Q: The target is Enterocin A Immunity, from Bacillales: MSAKNKLKIDEQKVLNDIYDLVLDPNTLEQERNVLLSCKNSIEKGGNLFFCIRQLQKDLRPFAIKLELSTKVSKYYVEISNYKTFDRRFSIGFFW

The starting binder is an antibody Fv: VH: EVQLVESGGGLVQPGGSLRLSCAASGFSLNIFYIHWVRQAPGKGLEWVASIVPLLGSTSYADSVKGRFTISADTSKNTAYLQMNSLRAEDTAVYYCARNPNGDDFGDDDAYRYYWGQGTLVTVSS VL: DIQMTQSPSSLSASVGDRVTITCRASQSIDDEDLAWYQQKPGKAPKLLIYSADDLVSGVPSRFSGSRSGTDFTLTISSLQPEDFATYYCQQDEYYDVWTFGQGTKVELK

The two are predicted to dock like this:
């Protein structure tokens, strides 16, 4: 059970989670925009891990300031707790 | 540089109260799980409590439930442990520590647990 | 709650010896949830290994981790004088709660 197995997060689960957040009436407009951007990137064949890290990067300023909606806050914590990283993806992370 | 600095330890009588602080620098405390872990003299490590300020959620070890309260002040980037109804068995060095967070892509520190230096609490008559 | 049973509680060894320390989880946990720490007197614990077998940058290669079922093992292939310390395993499968093994004190024979 190596770290590689944890880099293969379930794409369908991610798409379903994002879909549920986008449709939630309490999701803020700025959150919905970055969630949709992530979902679109995945659907166009983007690397799943990279797309999720970009979503995390896009939400991080709001998370730090405690400005995320409740469900998006929980999702931010969930995606931040993927403990295994492939260093090859770090080049694409922008803060 | 990521740092955690504990303070507030000291000598207190049984039944007394004490408040520990964990000042964070080099990162925003708001988006991490922050933990208190204690070590009685000559004993092993015992997890005590945790908070993630983003969610406002807390967890406690059974040994301290109802007596200890973990909290955070986001404006000061500081976590606290309020210890009430102190007992002799609460005598320990108290460490604060931080879970890893995946926001720091490709940095080995993203998988590190950071610990403070500890602050000594002595509960004695 | 998950319990971590660490063995042995202490051992005596000479410089150059191979040292093996085991933690058994009370239920199955993922590799990513298991860490190994070294602690010297008067110091905070220092992370050696994360995700069961990933060596922290700067930790000597004589340290390694492995897994067999619910048993996780820390190995020091050739003990050095600076390795006399107490070692702990730790799990955090639920990120809000940590569980430590009881510790293993490695002493000079």
């Amino acid at each position: 059970m190596s770290a590689k197995n944890k880099l293969k997060i379930d794409e369908q689960k991610v798409l379903n989670d994002i879909y549920d957040l986008v449709l939630d009436p309490n999701t803020l407009e700025q959150e919905r925009n970055v969630l949709l951007s992530c979902k679109n990137s995945i659907e166009k064949g983007g690397n799943l891990f990279f797309c999720i890290r970009q979503l995390q990067k896009d939400l991080r300023p709001f998370a730090i300031k405690l400005e995320l909606s409740t469900k998006v806050s929980k999702y931010y914590v969930e995606i931040s707790n993927y403990k295994t990283f492939d260093r090859r993806f770090s080049i694409g992370f922008f803060w | 540089e990521v740092q955690l600095v504990e303070s507030g330890g000291g000598l207190v009588q049984p039944g007394g109260s004490l408040r520990l602080s964990c000042a964070a620098s080099g990162f925003s405390l708001n988006i991490f799980y922050i933990h208190w872990v204690r070590q009685a003299p000559g004993k092993g490590l015992e997890w005590v409590a945790s908070i993630v300020p983003l969610l406002g959620s807390t967890s406690y070890a059974d040994s301290v439930k109802g007596r200890f309260t973990i909290s955070a002040d986001t404006s000061k980037n500081t976590a606290y442990l309020q210890m009430n109804s102190l007992r002799a068995e609460d005598t320990a060095v108290y460490y604060c520590a931080r879970n890893p967070n995946g926001d720091d892509f490709g940095d080995d520190d993203a998988y590190r647990y950071y610990w403070g230096q500890g602050t000594l609490v002595t509960v004695s008559s | 709650d998950i319990q971590m049973t660490q063995s042995p509680s202490s051992l005596s060894a000479s410089v150059g010896d191979r040292v093996t320390i085991t933690c058994r989880a009370s239920q199955s946990i993922d590799d990513e949830d298991l860490a190994w720490y070294q602690q010297k007197p008067g110091k905070a614990p220092k992370l050696l290994i994360y995700s069961a077998d990933d060596l922290v940058s700067g930790v000597p290669s004589r340290f390694s981790g492995s897994r067999s079922g619910t048993d996780f093992t820390l190995t020091i292939s050739s003990l050095q004088p600076e390795d006399f310390a107490t070692y702990y395993c730790q799990q955090d499968e639920y990120y809000d709660v940590w569980t430590f093994g009881q510790g293993t004190k490695v002493e000079l024979k």

How does it sit?

A: All structures here are predicted, and every verdict on binding comes from scoring their interfaces, not from measurement. H: and L: mark the binder's heavy and light chains, each numbered sequentially, while unprefixed residues are the target's.

H:Ile31, H:Leu54 and H:Leu55 cover a largely hydrophobic patch around Ala63, Ile64, Leu66, Tyr76 and Val77. CDR-H3 makes polar contacts with Gln56, Arg60 and Ser80, and L:Asp33 and L:Asp92 form salt bridges with Lys83.

Q: What does H:Ile31→Phe do in the opening round?

A: It is predicted to bind worse. The ring touches Ala63, Ile64 and Tyr76 as isoleucine does, and the backbone gains a hydrogen bond to Asn81. But the pose shifts, and its CDR-H1 neighbours H:Ser28 and H:Asn30 lose their hold on the Ile64 and Leu66 region. Phenylalanine may be too bulky here.

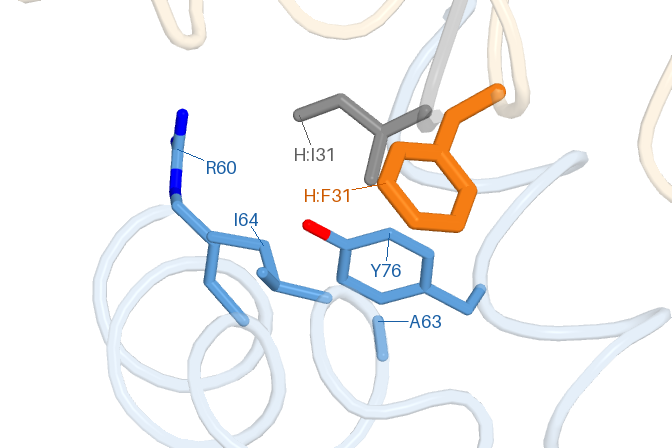
H:Ile31→Phe beside Ala63, Ile64 and Tyr76, with the old side chain gray, the new one orange and target residues blue. The close-ups each come from a single predicted structure, whose polar contacts are dashed; the discussion ignores those that don't recur across predictions.

Q: And H:Gly106→Gln, in CDR-H3?

A: The calculation is about neutral. The pose shifts, but neither residue makes a lasting target contact, so the added amide finds no partner there.

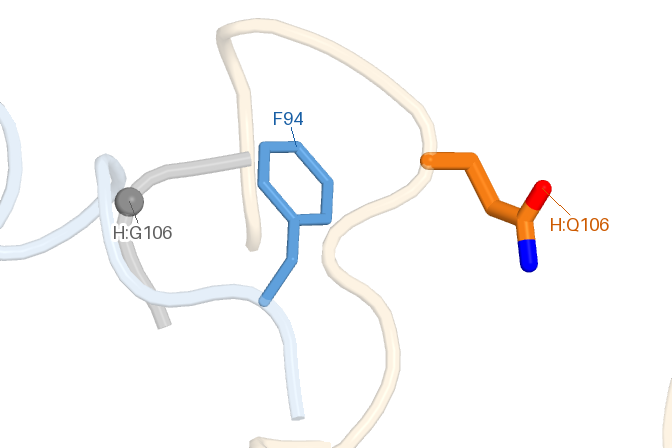
H:Gly106→Gln with Phe94, the old binder overlaid on the new pose.

Q: What about H:Gly106→Tyr?

A: It also scores about level. Even a large ring fails to engage the target from this position, and the starting design stays.

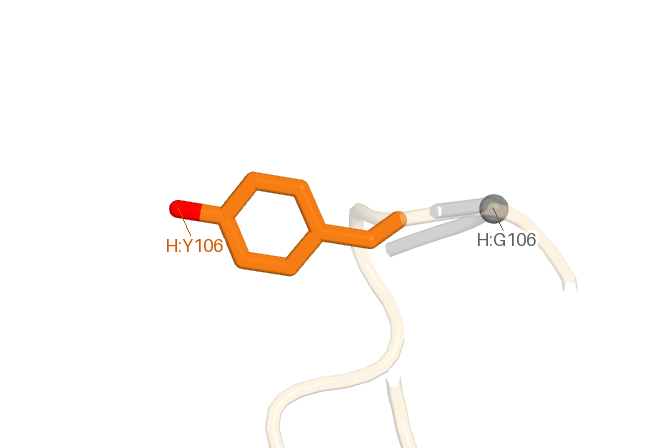
H:Gly106→Tyr, the old binder overlaid on the new pose, with no target residue near enough to draw.

Q: How do H:Ser28→Met, H:Leu54→Arg and H:Gly106→Trp fare together?

A: They are disfavored by the calculation. The variant has no reliable placement, so its contacts are unknown. Beforehand, H:Ser28 rests on Ile64, and H:Leu54 of CDR-H2 sits among Ala63, Leu66, Ser73 and Tyr76. Burying a charge there is plausibly costly, but no mutation is isolated.

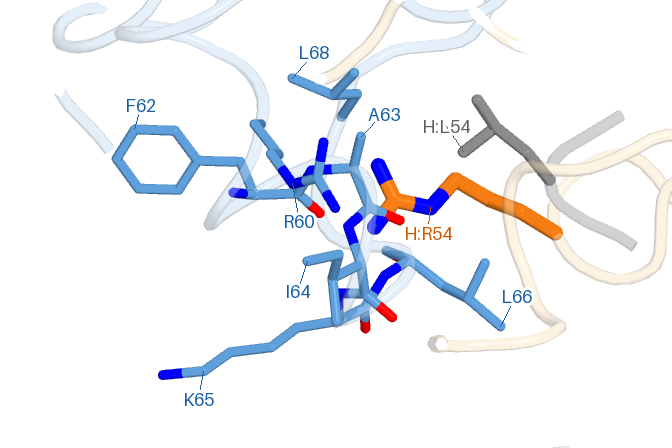
H:Leu54→Arg near Ala63, Ile64 and Leu66, the variant overlaid on the earlier pose.

Q: What happens with L:Tyr95→Pro, in CDR-L3?

A: It is predicted to bind better and becomes the best design so far. Tyrosine lies against Asn81 and Lys83 and hydrogen-bonds to the Asn81 backbone, whereas proline only rests on Asn81. The pose shifts, and L:Glu93 gains a backbone hydrogen bond with Asn5. Proline's rigidity may give the loop a more suitable shape.

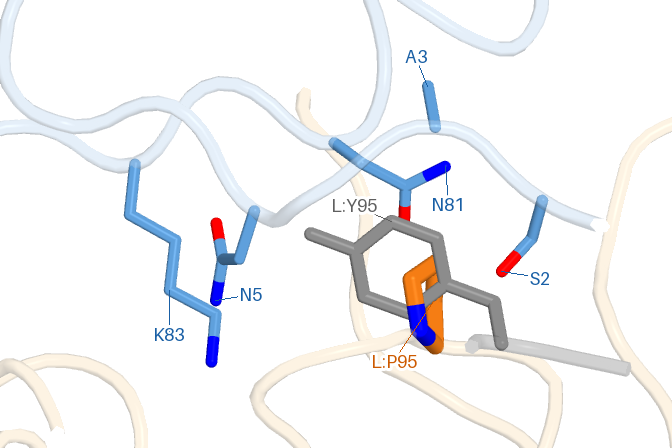
L:Tyr95→Pro with Asn5, Asn81 and Lys83.

Q: On that design, what does H:Asp103→Tyr do?

A: Predicted binding hardly changes, so aspartate stays. This CDR-H3 residue trades a salt bridge with Arg60 and hydrogen bonds to Gln56 and Tyr76 for packing against Arg53, Gln56, Ile79 and Ser80, plus a hydrogen bond to the Ile79 backbone. H:Asn101 also leaves Ser80. The gains and losses appear to cancel.

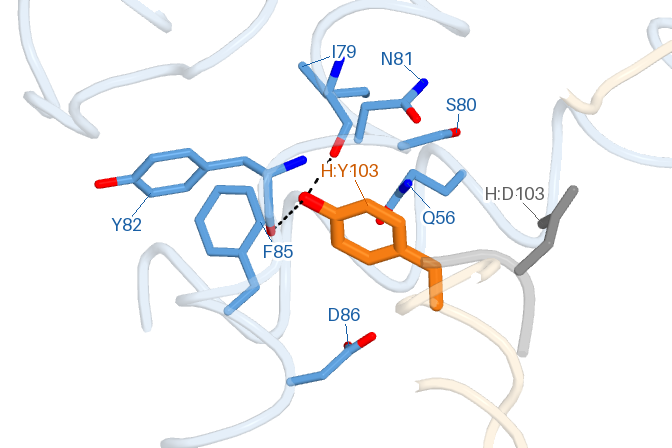
H:Asp103→Tyr with Gln56, Ile79 and Ser80.

Q: And L:Tyr94→Asp?

A: This is superior by the score and is carried forward. The contacts don't explain why. Tyrosine leans on Lys4, aspartate has no stable partner, L:Glu93 loses its bonds to Lys4 and Asn5, and H:Asp103 loses its bond to Tyr76. Negative charge might suit the nearby lysines at longer range, but that is conjecture.

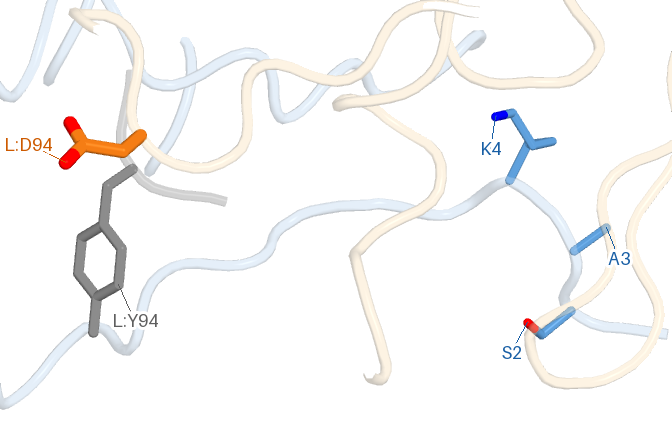
L:Tyr94→Asp with Ser2, Ala3 and Lys4.

Q: What of a round combining H:Pro100→Trp, H:Asp107→Leu and L:Asp92→Gln?

A: The predicted effect is negative. Proline grazes Lys83, tryptophan finds no partner, and leucine only brushes Arg88 and Ile91. Glutamine gives up the salt bridge with Lys83. In the shifted pose H:Asp104 pairs with Arg60, while H:Phe105 leaves Arg53. The new hydrophobic groups seem to gain little, though the blame cannot be divided.

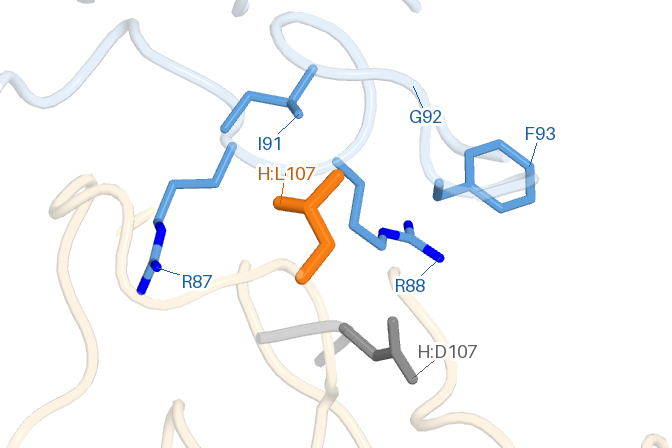
H:Asp107→Leu with Arg87, Arg88 and Ile91.

Q: How does H:Gly102→Asn do?

A: It is roughly a tie by the score and is not kept. Asparagine retains glycine's backbone hydrogen bond with Ser80 and adds bonds to Gln56 and the backbones of Ile79 and Tyr82, while L:Pro95 loses Asn81. Polar groups must shed water to pair up, which may offset the new bonds.

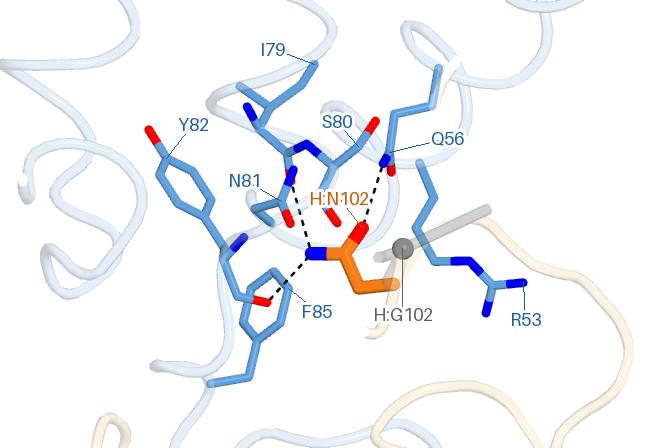
H:Gly102→Asn with Gln56, Ile79, Ser80 and Tyr82.

Q: What about H:Leu55→Ile, H:Phe105→Asp and H:Gly106→Asp?

A: The set is computed to be favorable and gives the best design so far. Isoleucine keeps leucine's contacts with Ser73, Lys74 and Val77. H:Asp105 exchanges the ring's packing on Arg53 for a faint touch on Lys57, and H:Asp106 stays unengaged.

As the pose shifts, H:Gly102 loses its bond to Ser80 and L:Asp92 its bridge to Lys83. Like charges also approach: L:Asp31 nears Asp86, and L:Arg67 nears Arg88. These contacts leave the gain unexplained. An acidic loop may complement this basic surface, but no single mutation can be credited.

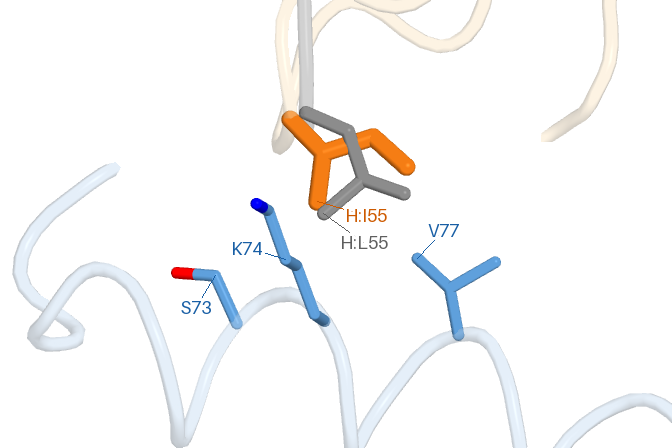
H:Leu55→Ile with Ser73, Lys74 and Val77.

Q: And L:Glu32→Gln, in CDR-L1?

A: The predicted effect is negligible, and glutamate stays. Glutamate lies against Lys83 and Thr84 and hydrogen-bonds to the latter, while glutamine bonds to the Thr84 backbone. The shifted pose separates those like charges and restores the L:Asp92 bridge, so tidier contacts need not raise the score.

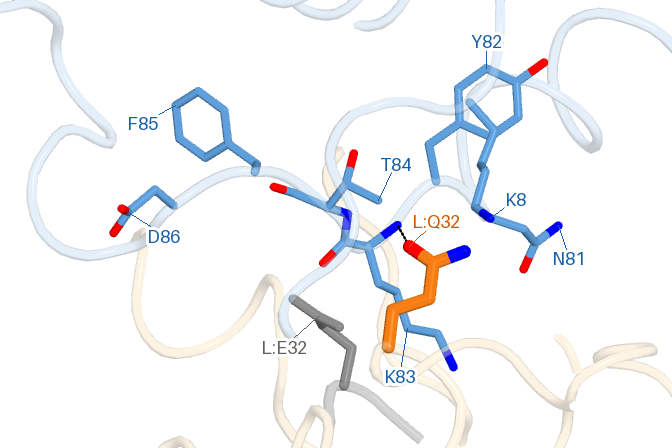
L:Glu32→Gln with Lys83, Thr84 and Asp86.

Q: What comes of H:Val52→Leu, L:Asp33→His and L:Asp54→Lys?

A: The variant is inferior by the score. Leucine reaches Val77 more fully than valine, but histidine replaces a salt bridge to Lys83 with simple packing, and lysine gives up the CDR-L2 aspartate's bridge to Arg87. The pose shifts, costing other heavy-chain contacts with Leu66, Tyr76 and Val77. Removing acids that face basic residues is a likely contributor.

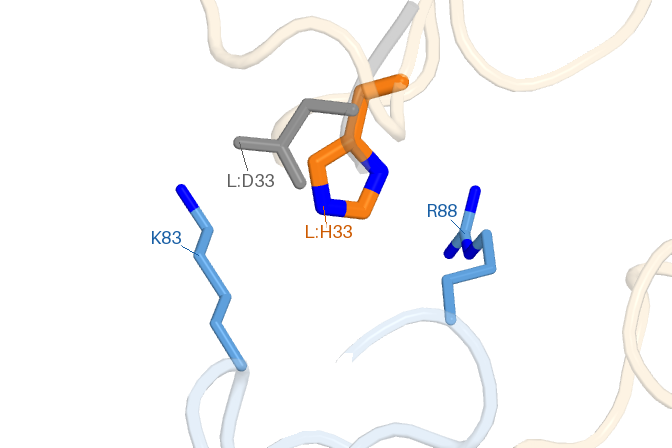
L:Asp33→His with Lys83 and Arg88.

Q: How about H:Asn101→Gly, H:Gly102→Tyr and H:Tyr111→Phe?

A: The calculation has no real preference, so they are not kept. Glycine loses the hydrogen bond to Gln56, the new tyrosine settles against Arg53, and the ring at H:111 moves from Lys4 to Phe85. The shifted pose also restores the L:Asp92 bridge. CDR-H3 seems to allow several comparable arrangements.

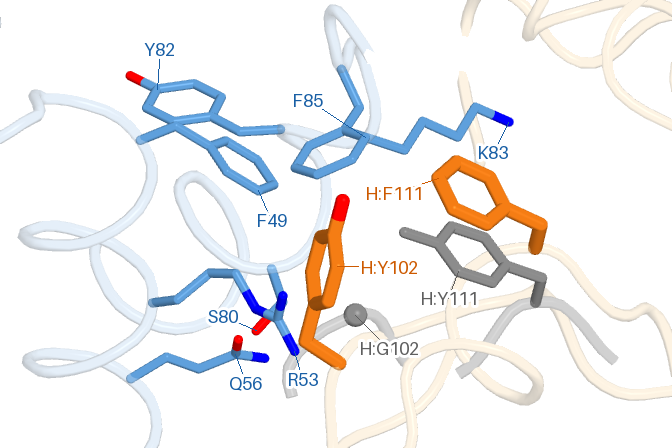
H:Gly102→Tyr and H:Tyr111→Phe with Arg53, Gln56 and Phe85.

Q: And H:Asn30→Tyr, H:Gly102→Ser and H:Asp103→Gln?

A: These are predicted to bind far worse. Serine hydrogen-bonds to Gln56 and Ser80, and glutamine to Arg60 and Tyr76, where their predecessors only graze the target. But tyrosine rests on Ala63, abandoning asparagine's bond to the Ile64 backbone and its contact with Leu66. The pose shifts, H:Ser28 leaves Ile64, and H:Ile31 leaves both Ala63 and Ile64. The added polar bonds apparently cannot make up for unseating CDR-H1.

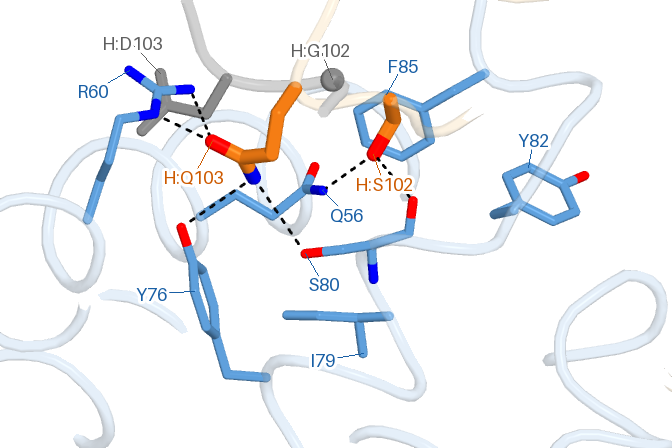
H:Gly102→Ser and H:Asp103→Gln with Gln56, Arg60, Tyr76 and Ser80.

Q: What do H:Ile55→Gln, L:Asp92→Trp and L:Pro95→Leu do?

A: They are strongly disfavored by the calculation. Glutamine bonds to Ser73 and still touches Lys74, but loses isoleucine's contact with Val77. Tryptophan and leucine both lie against Lys83, and proline's contact with Asn81 disappears. In the shifted pose H:Tyr33 also leaves Val77, and L:Asp54 loses Arg87. Poorer packing at Val77 and a changed CDR-L3 shape could both contribute.

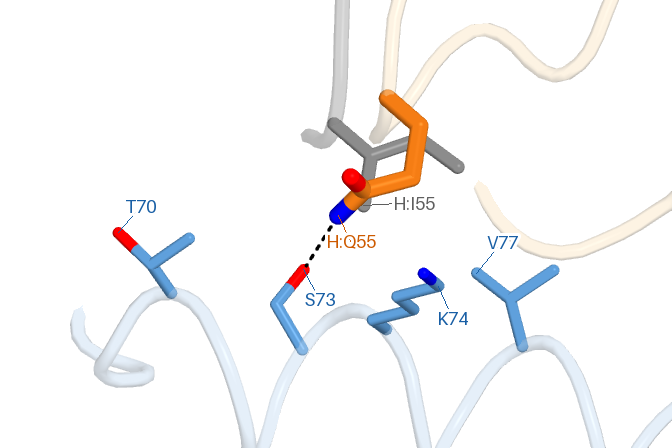
H:Ile55→Gln with Ser73, Lys74 and Val77.

Q: And H:Ile55→Pro alone?

A: It is computed to be highly unfavorable. The binder adopts a different pose, with proline against Phe50, Cys51 and Gln54 instead of Ser73, Lys74 and Val77. Proline restricts the backbone and lacks an amide hydrogen, so it may distort CDR-H2 as well as remove isoleucine's packing.

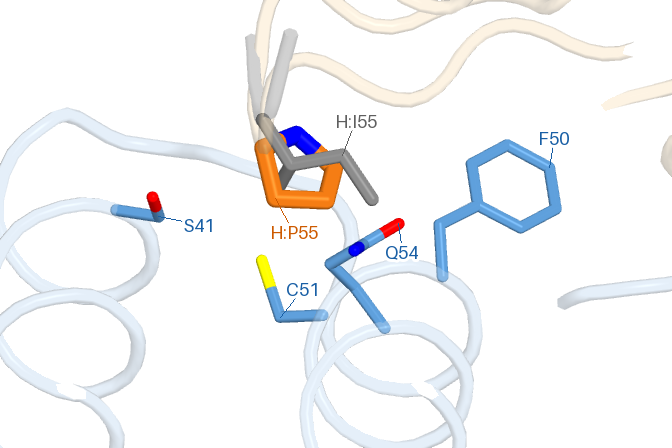
H:Ile55→Pro with Phe50, Cys51 and Gln54, the old binder overlaid on the new pose.

Q: Which design is best overall?

A: The one carrying L:Tyr95→Pro, L:Tyr94→Asp, H:Leu55→Ile, H:Phe105→Asp and H:Gly106→Asp. It is predicted to bind far better than the start, with a confidently modelled interface.

Its sequence is: VH: EVQLVESGGGLVQPGGSLRLSCAASGFSLNIFYIHWVRQAPGKGLEWVASIVPLIGSTSYADSVKGRFTISADTSKNTAYLQMNSLRAEDTAVYYCARNPNGDDDDDDDAYRYYWGQGTLVTVSS VL: DIQMTQSPSSLSASVGDRVTITCRASQSIDDEDLAWYQQKPGKAPKLLIYSADDLVSGVPSRFSGSRSGTDFTLTISSLQPEDFATYYCQQDEDPDVWTFGQGTKVELK

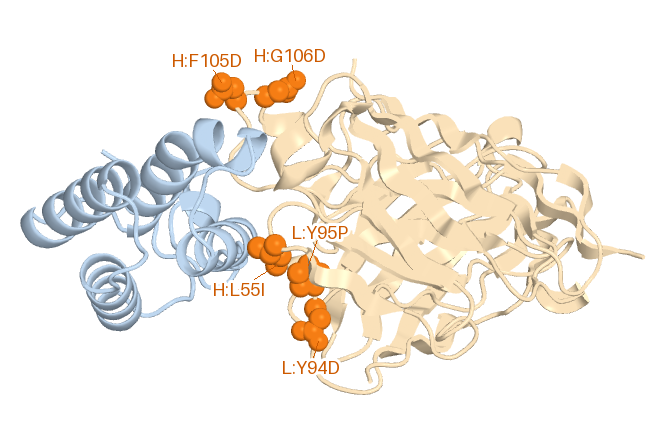
The whole final complex, with the target pale blue, the binder pale orange and side chains that differ from the start as orange spheres.

Q: So what does this target want from a binder?

A: The predictions favor aliphatic side chains at H:31, H:54 and H:55, covering the patch of Ala63, Ile64, Leu66, Tyr76 and Val77, supported by H:Tyr33 and by the hydrogen bond from H:Asn30 to the Ile64 backbone.

They also favor acids facing the target's basic loops: L:Asp33 at Lys83, L:Asp53 and L:Asp54 at Arg87, L:Asp31 at Arg88 and L:Asp30 at Lys8. In CDR-L3, aspartate at L:94 and proline at L:95 are each preferred to tyrosine. Aspartates at H:105 and H:106 are supported only as a set with H:Ile55, and extra CDR-H3 contacts alone bring no computed gain.

The predictions argue against phenylalanine at H:31 and proline at H:55. Less certainly, because those mutations come in groups, they also discourage polar or charged residues at H:54 and H:55, a large ring at H:30, and removing the light-chain acids that meet Lys83 and Arg87.